Reading a minibinder's interface with HypA

The starting design is a 74-residue minibinder that lays a strand along an exposed strand edge of its target and rests two helices on the neighboring surface. The target is hydrogenase maturation factor HypA from a candidate division TA06 bacterium. All structures and binding effects here come from computation, not measurement.

Target sequence: MHELSIVENIVKVVCDKLEEVGADSRVSNVRLKVGKMSTAVPDCLQFYFEFLKKDTPLESASLDIVEVPVRGRCKQCGKEFEIGEPVFLCPSCSSFNIEITAGRELLVESIDVEE

Starting binder: QVVIRFEGGAAIWGAAPELSEEEQREQFLQWALAERLAEEAYRRNPDASPVERLRFYLEARAEAREYVERLRAQ

Computed backbone of the complex, before any changes:
Amino acid sequence: MHELSIVENIVKVVCDKLEEVGADSRVSNVRLKVGKMSTAVPDCLQFYFEFLKKDTPLESASLDIVEVPVRGRCKQCGKEFEIGEPVFLCPSCSSFNIEITAGRELLVESIDVEE
Amino acid sequence: QVVIRFEGGAAIWGAAPELSEEEQREQFLQWALAERLAEEAYRRNPDASPVERLRFYLEARAEAREYVERLRAQ
Repeated sequence: MHELSIVENIVKVVCDKLEEVGADSRVSNVRLKVGKMSTAVPDCLQFYFEFLKKDTPLESASLDIVEVPVRGRCKQCGKEFEIGEPVFLCPSCSSFNIEITAGRELLVESIDVEE
Repeated sequence: QVVIRFEGGAAIWGAAPELSEEEQREQFLQWALAERLAEEAYRRNPDASPVERLRFYLEARAEAREYVERLRAQ
């Protein structure tokens, strides 16, 4: 399951970070940045997070998800735009030469730890 | 509370910034096909519940992934 694997890795990344900084504290919040091109569904991520956080430092934590829209930049004219229709087409000059500049993110941005 | 920031974010998947051009095209195609297939299912089922719409999306995503994997195997 796509979201299950993602949440497994969230828990691992957070726990690894706590060990790295020597924190023996509970996590109250995890901030996750999810690009739309990941095709990860926020509701599915939340569902698996509630299950997988049990018996970890994250047991009482919330998962705060920020979705990132797909954006591109035209390499021909430099126009930057949101890609709503899944087509490589510059709305300004009609070039097909588009670079994806946002929407592939899948990362933990930060966590809140109790003092 | 204390906020711990991951410098540059901690990638969950091996979402390295150095995806090859081919990998980037495959990711885009998978996303694009999933969105299109889901939109078609929503059109055919305008009265679908939120749970049914979620199911349609998950099916569309699975189909899109299988399609891209088959293209790569060729």

Binder V2, I4, F6, A10 and I12 form backbone hydrogen bonds along the target stretch from L106 to V113. On the binder's first helix, F28 and W31 cover a hydrophobic patch around target M37 and P86. On the second, R61 forms a salt bridge with target E3. Mutations are always in the binder, and each design is compared with its parent, the best design so far.

Do G9K and A32E push affinity up or down? Far down, by prediction. The lysine finds no steady partner, and binder A10 next door loses its backbone bond to target V108. E32 still meets target P86, but puts a charge against a nonpolar ring. Either mutation could be responsible, and neither is kept.

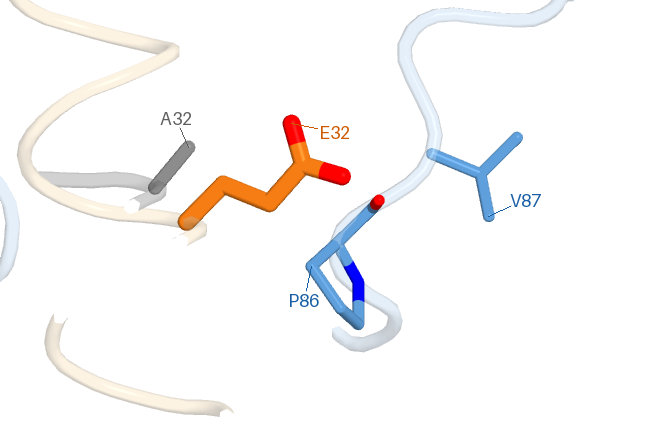
A32E beside target P86 and V87, with the old side chain gray, the new one orange and target residues blue. In every panel, a dashed line is a polar contact in that particular model; the text follows the consensus of the predictions, so the two can differ.

Does a design with F6N, G9D, A10L and F28W bind more tightly or more loosely? It is predicted to bind about as well, so the parent stays. N6 gives up the phenylalanine's contacts with target V13 and K17, but L10 now reaches both, and D9 forms a salt bridge with that lysine. W28 covers much the same patch as F28. Gains and losses may cancel.

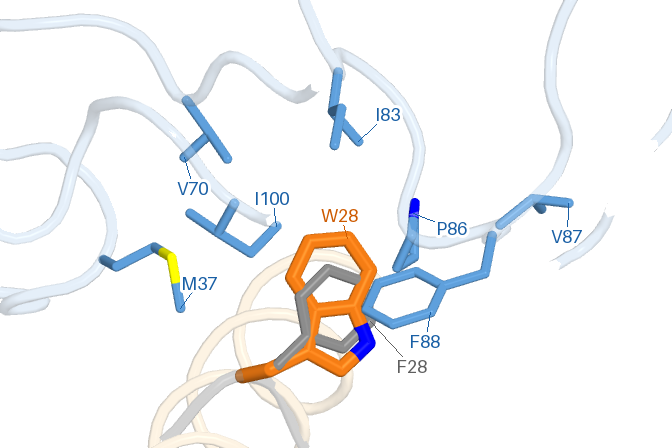
F28W among target M37, I83, P86, F88 and I100.

In what direction, if any, do R5Y, Q24D and Q27F move binding? Sharply downward in the prediction, which yields no reliable placement of the binder. In the parent, R5 and Q24 only graze the target, while Q27 lies against target M37 and R104. A rigid ring may fit poorly there, but there are no new contacts to judge by.

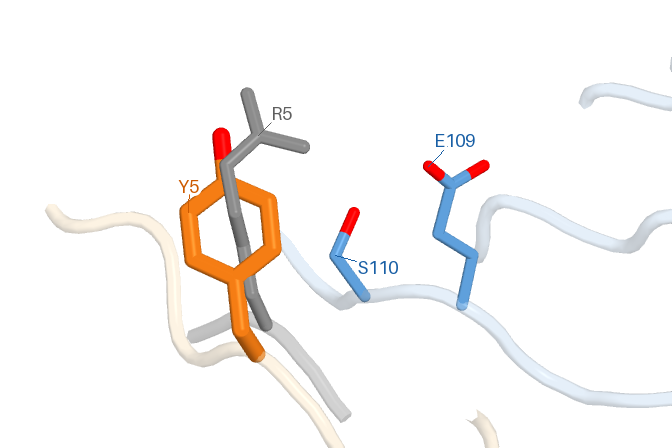
R5Y near target E109 and S110.

Would you expect Q1N, V2I and Q30T to raise affinity or lower it? Computed affinity rises. N1 keeps the hydrogen bond to target S28 and adds contact with target V113 and E114. The larger I2 retains its backbone pairing and reaches target E115, while T30 stays clear of the interface. A snugger strand tip may explain the gain, though binder R65 also picks up target H2 and T39. This design becomes the parent.

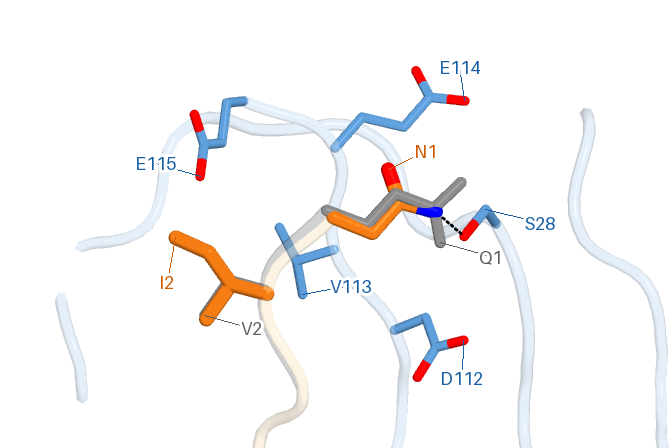
Q1N and V2I with target S28, V113, E114 and E115.

Is binding tighter or looser with I4Y, F6Q and R61L? Much looser, the model predicts, and the binder shifts position. Y4 trades target K17 for V21, Q6 surrenders most of the phenylalanine's nonpolar contacts, and L61 cannot form the salt bridge to target E3. With both strand and helix disturbed, the blame cannot be assigned.

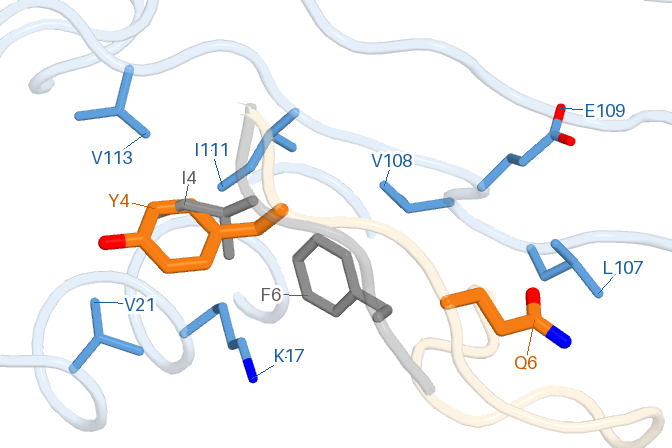
I4Y and F6Q near target K17, V21, E109 and I111.

Which way do Q27I, A32L and R65K take binding? Steeply down, by prediction, with no dependable bound arrangement. Isoleucine cannot make the hydrogen bond that Q27 offers target R104 in this parent, and leucine may crowd target P86 where alanine fits. Both explanations are tentative.

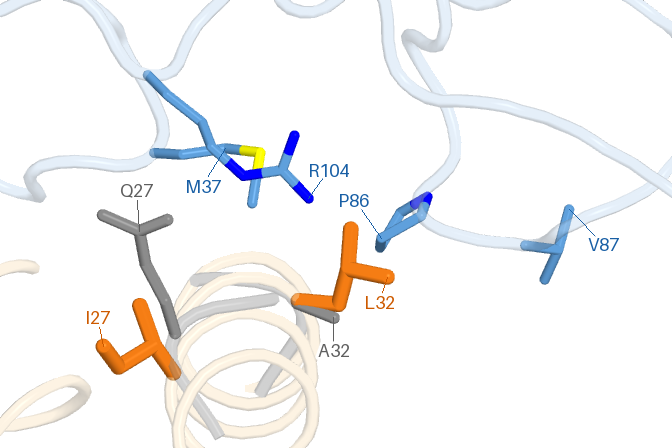
Q27I and A32L, overlaid on the parent's pose, with target M37, P86 and R104.

Do N1L, R5S, G8L and R65L push affinity up or down? Down, according to the model. L8 gains target K17 and V108, and S5 hydrogen-bonds to target D112, but the strand slips out of register: binder I4 now pairs with target V113. L1 loses the bond to target S28, and L65 lets go of target H2 and T39. The new contacts apparently fail to compensate.

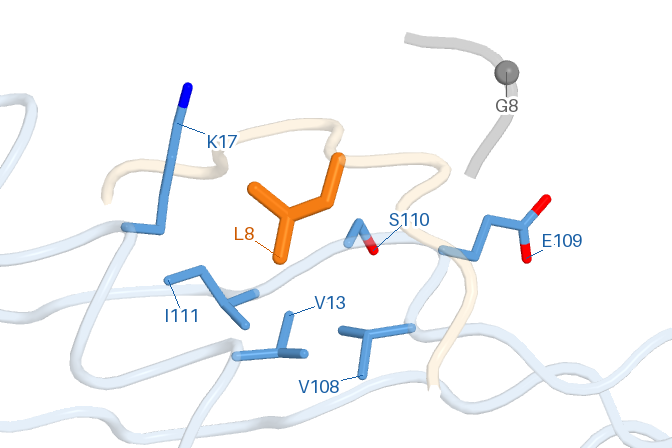
G8L near target K17, V108 and E109, with the parent overlaid on the new pose.

Does the Q27M and R65E design hold the target more tightly or more loosely? More tightly, by prediction, and it becomes the parent. M27 gives up a hydrogen bond but lies along target M37, S38 and R104, where a flexible nonpolar chain plausibly fits well. E65 hydrogen-bonds to target H2 instead of T39. Either mutation could supply the gain.

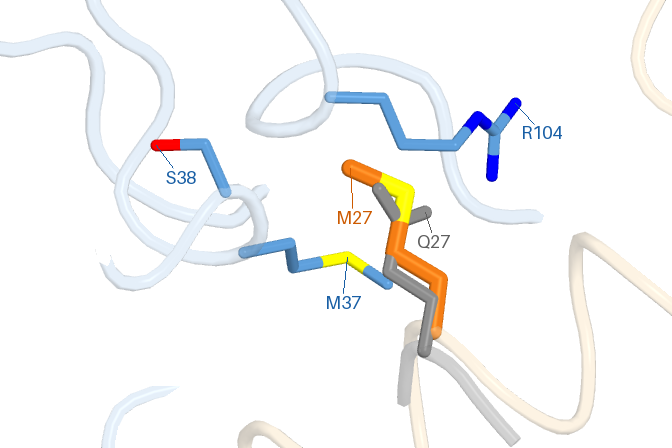
Q27M beside target M37, S38 and R104.

Where do I4L, A11N, I12L and W13Y move binding? Upward in the computation, so all are carried forward. L12 nestles between the target's first helix and its strand edge, adding V13, L107 and V108 and a backbone hydrogen bond to target N9. Y13 bonds to the backbone of target R104 and touches target L106, whereas the parent's W13 has no lasting contact. L4 loses target K17 and N11 remains peripheral, so positions 12 and 13 seem the likelier contributors.

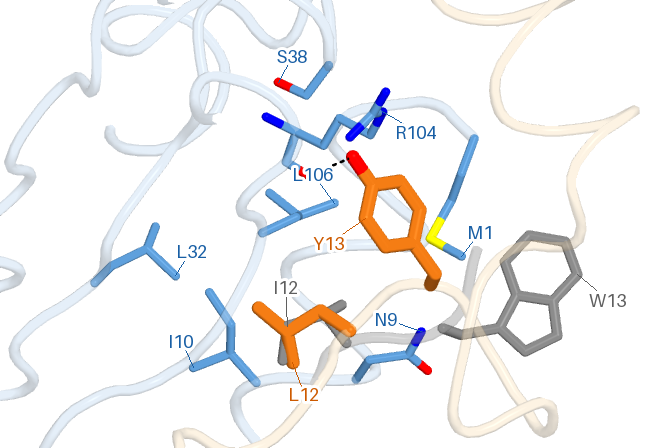
I12L and W13Y among target N9, I10, R104 and L106.

Do L4E, F6L and A10L raise affinity or lower it? Predicted affinity falls. The strand slides, pairing E4 with target V113 and L6 with target I111, and the side-chain packing of both positions disappears. Glutamate is probably a poor match for this nonpolar surface. L10 adds contact with target V108, but the parent stands.

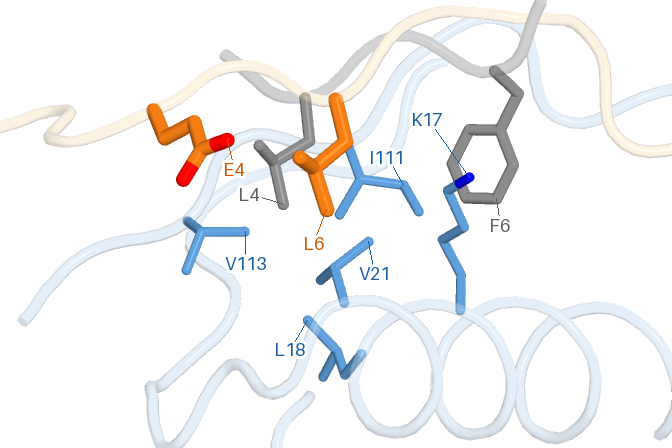
F6L and L4E near target K17, I111 and V113, with the parent overlaid on the new pose.

Does a design with V3T, L12M and A32P bind more tightly or more loosely? Far more loosely, the model suggests, and it cannot place the binder with confidence. Proline lacks a backbone NH and may distort the helix at target P86, while methionine replaces a well-seated leucine. V3 only brushes the target in the parent. The cause remains unresolved.

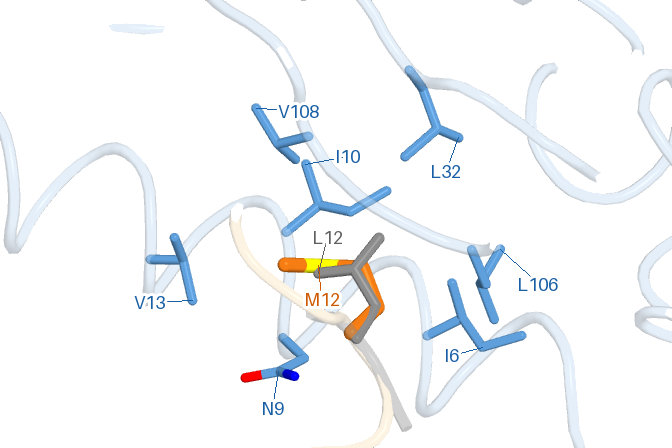
L12M near target N9, I10, V13, L106 and V108.

In what direction do F28M and W31F move binding? Strongly downward, by prediction. M28 keeps target M37 and F88 but loses P86 and I100. F31 merely skims target K36, abandoning the broad surface that tryptophan covers. Shrinking both side chains together seems to leave this hydrophobic patch underfilled.

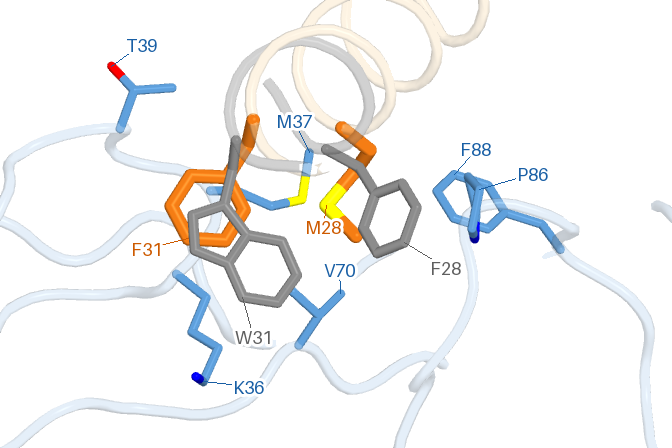
F28M and W31F near target K36, M37, P86 and F88, with the parent overlaid on the new pose.

Would you guess that I2L and L58P push affinity up or down? Down, in the model. L2 reproduces the isoleucine's contacts, but P58 all but loses target C44, and binder L54 leaves target V41. A proline disturbing the second helix is the likelier explanation.

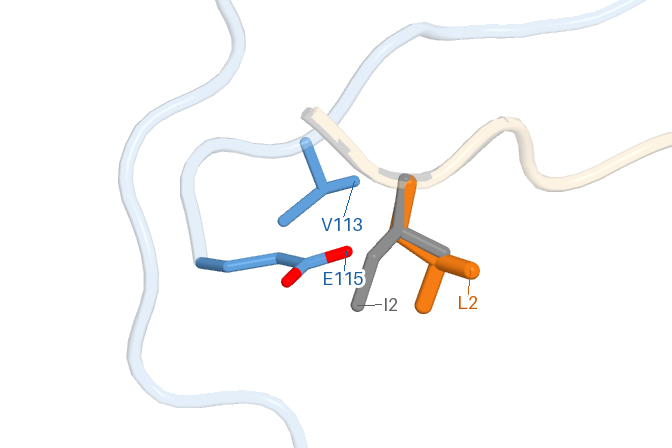
I2L beside target V113 and E115.

Is binding tighter or looser with Q24D and R36F? It is predicted to be looser, even though D24 forms a salt bridge with target R104. F36 loses the arginine's faint touch on target P86 and V87 and gains nothing. Exposed salt bridges often pay little, but the contacts do not clearly explain this decline.

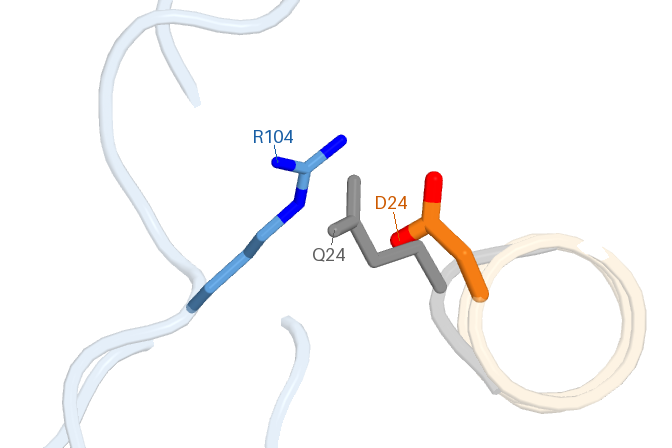
Q24D beside target R104.

Which way do Y13I, E35Q and Y57L move binding? Downward, by computation. I13 turns to target N9, giving up target L106 and the bond to R104, and binder L12 loses some of its hold. Q35 gains a hydrogen bond to the backbone of target G84, and L57 still meets target V41. The rearranged loop may be the main cost.

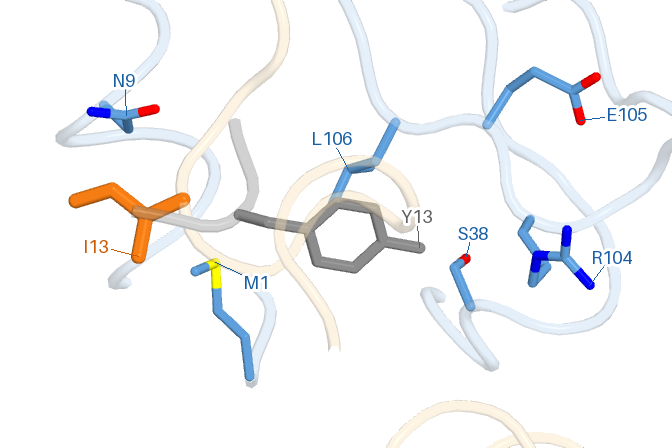
Y13I near target N9, R104 and L106.

Do R36Y and R61E raise affinity or lower it? They lower predicted affinity greatly. Y36 makes no lasting contact. E61 still reaches target T39, but places a negative charge beside target E3 where a salt bridge used to be, and binder E65 loses its bond to target H2. Charge repulsion is a plausible cause.

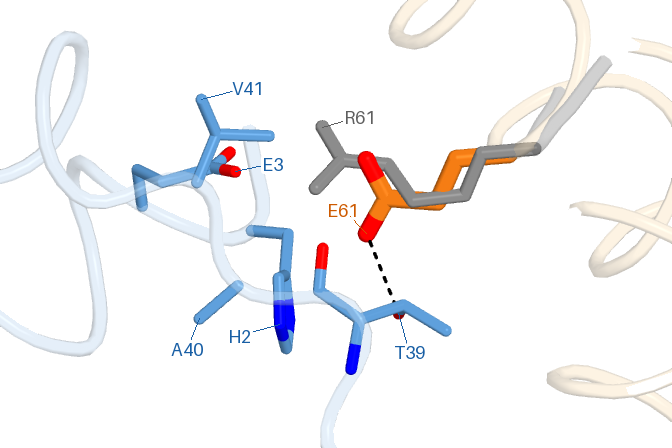
R61E near target H2, E3 and T39.

Does a design with N1Q, L4V, Y13W and E65R bind more tightly or more loosely? More loosely, the model predicts. Q1 loses target V113 and E114, and the smaller V4 exchanges target V113 for K17. W13 and R65 both stay engaged and even add contacts, so a weaker grip at the strand tip may account for the drop.

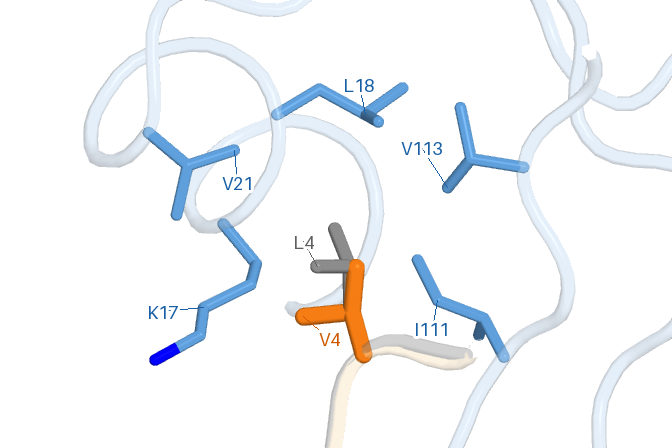
L4V near target K17, I111 and V113.

The best design overall carries Q1N, V2I, I4L, A11N, I12L, W13Y, Q27M, Q30T and R65E. It is predicted to bind far better than the starting design, with a confidently modelled interface.

Final binder: NIVLRFEGGANLYGAAPELSEEEQREMFLTWALAERLAEEAYRRNPDASPVERLRFYLEARAEAEEYVERLRAQ

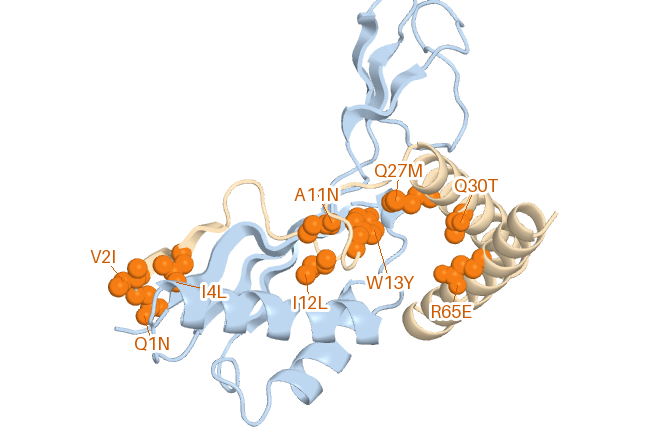
The whole final complex, with the target pale blue, the binder pale orange and side chains that differ from the start as orange spheres.

Because mutations arrive in groups, what this target wants is an inference. The predictions favor a binder strand held in register along target L106 to V113, with asparagine at binder position 1, isoleucine at 2 and leucine at 4. F6 covers the strand's nonpolar face, though a design that replaces it while adding contacts nearby fares about as well. In the loop, they favor leucine at 12 against the target's first helix and tyrosine at 13 beside target R104.

On the helices, the predictions favor flexible methionine at binder position 27, large aromatics at 28 and 31 over target M37 and P86, and a small alanine at 32. Position 61 appears to need a positive charge facing target E3, and glutamate at 65 suits target H2. They weigh against prolines within the helices, acidic residues at 4 or 61, shrinking the aromatic pair, and new contacts that come at the cost of the strand's register.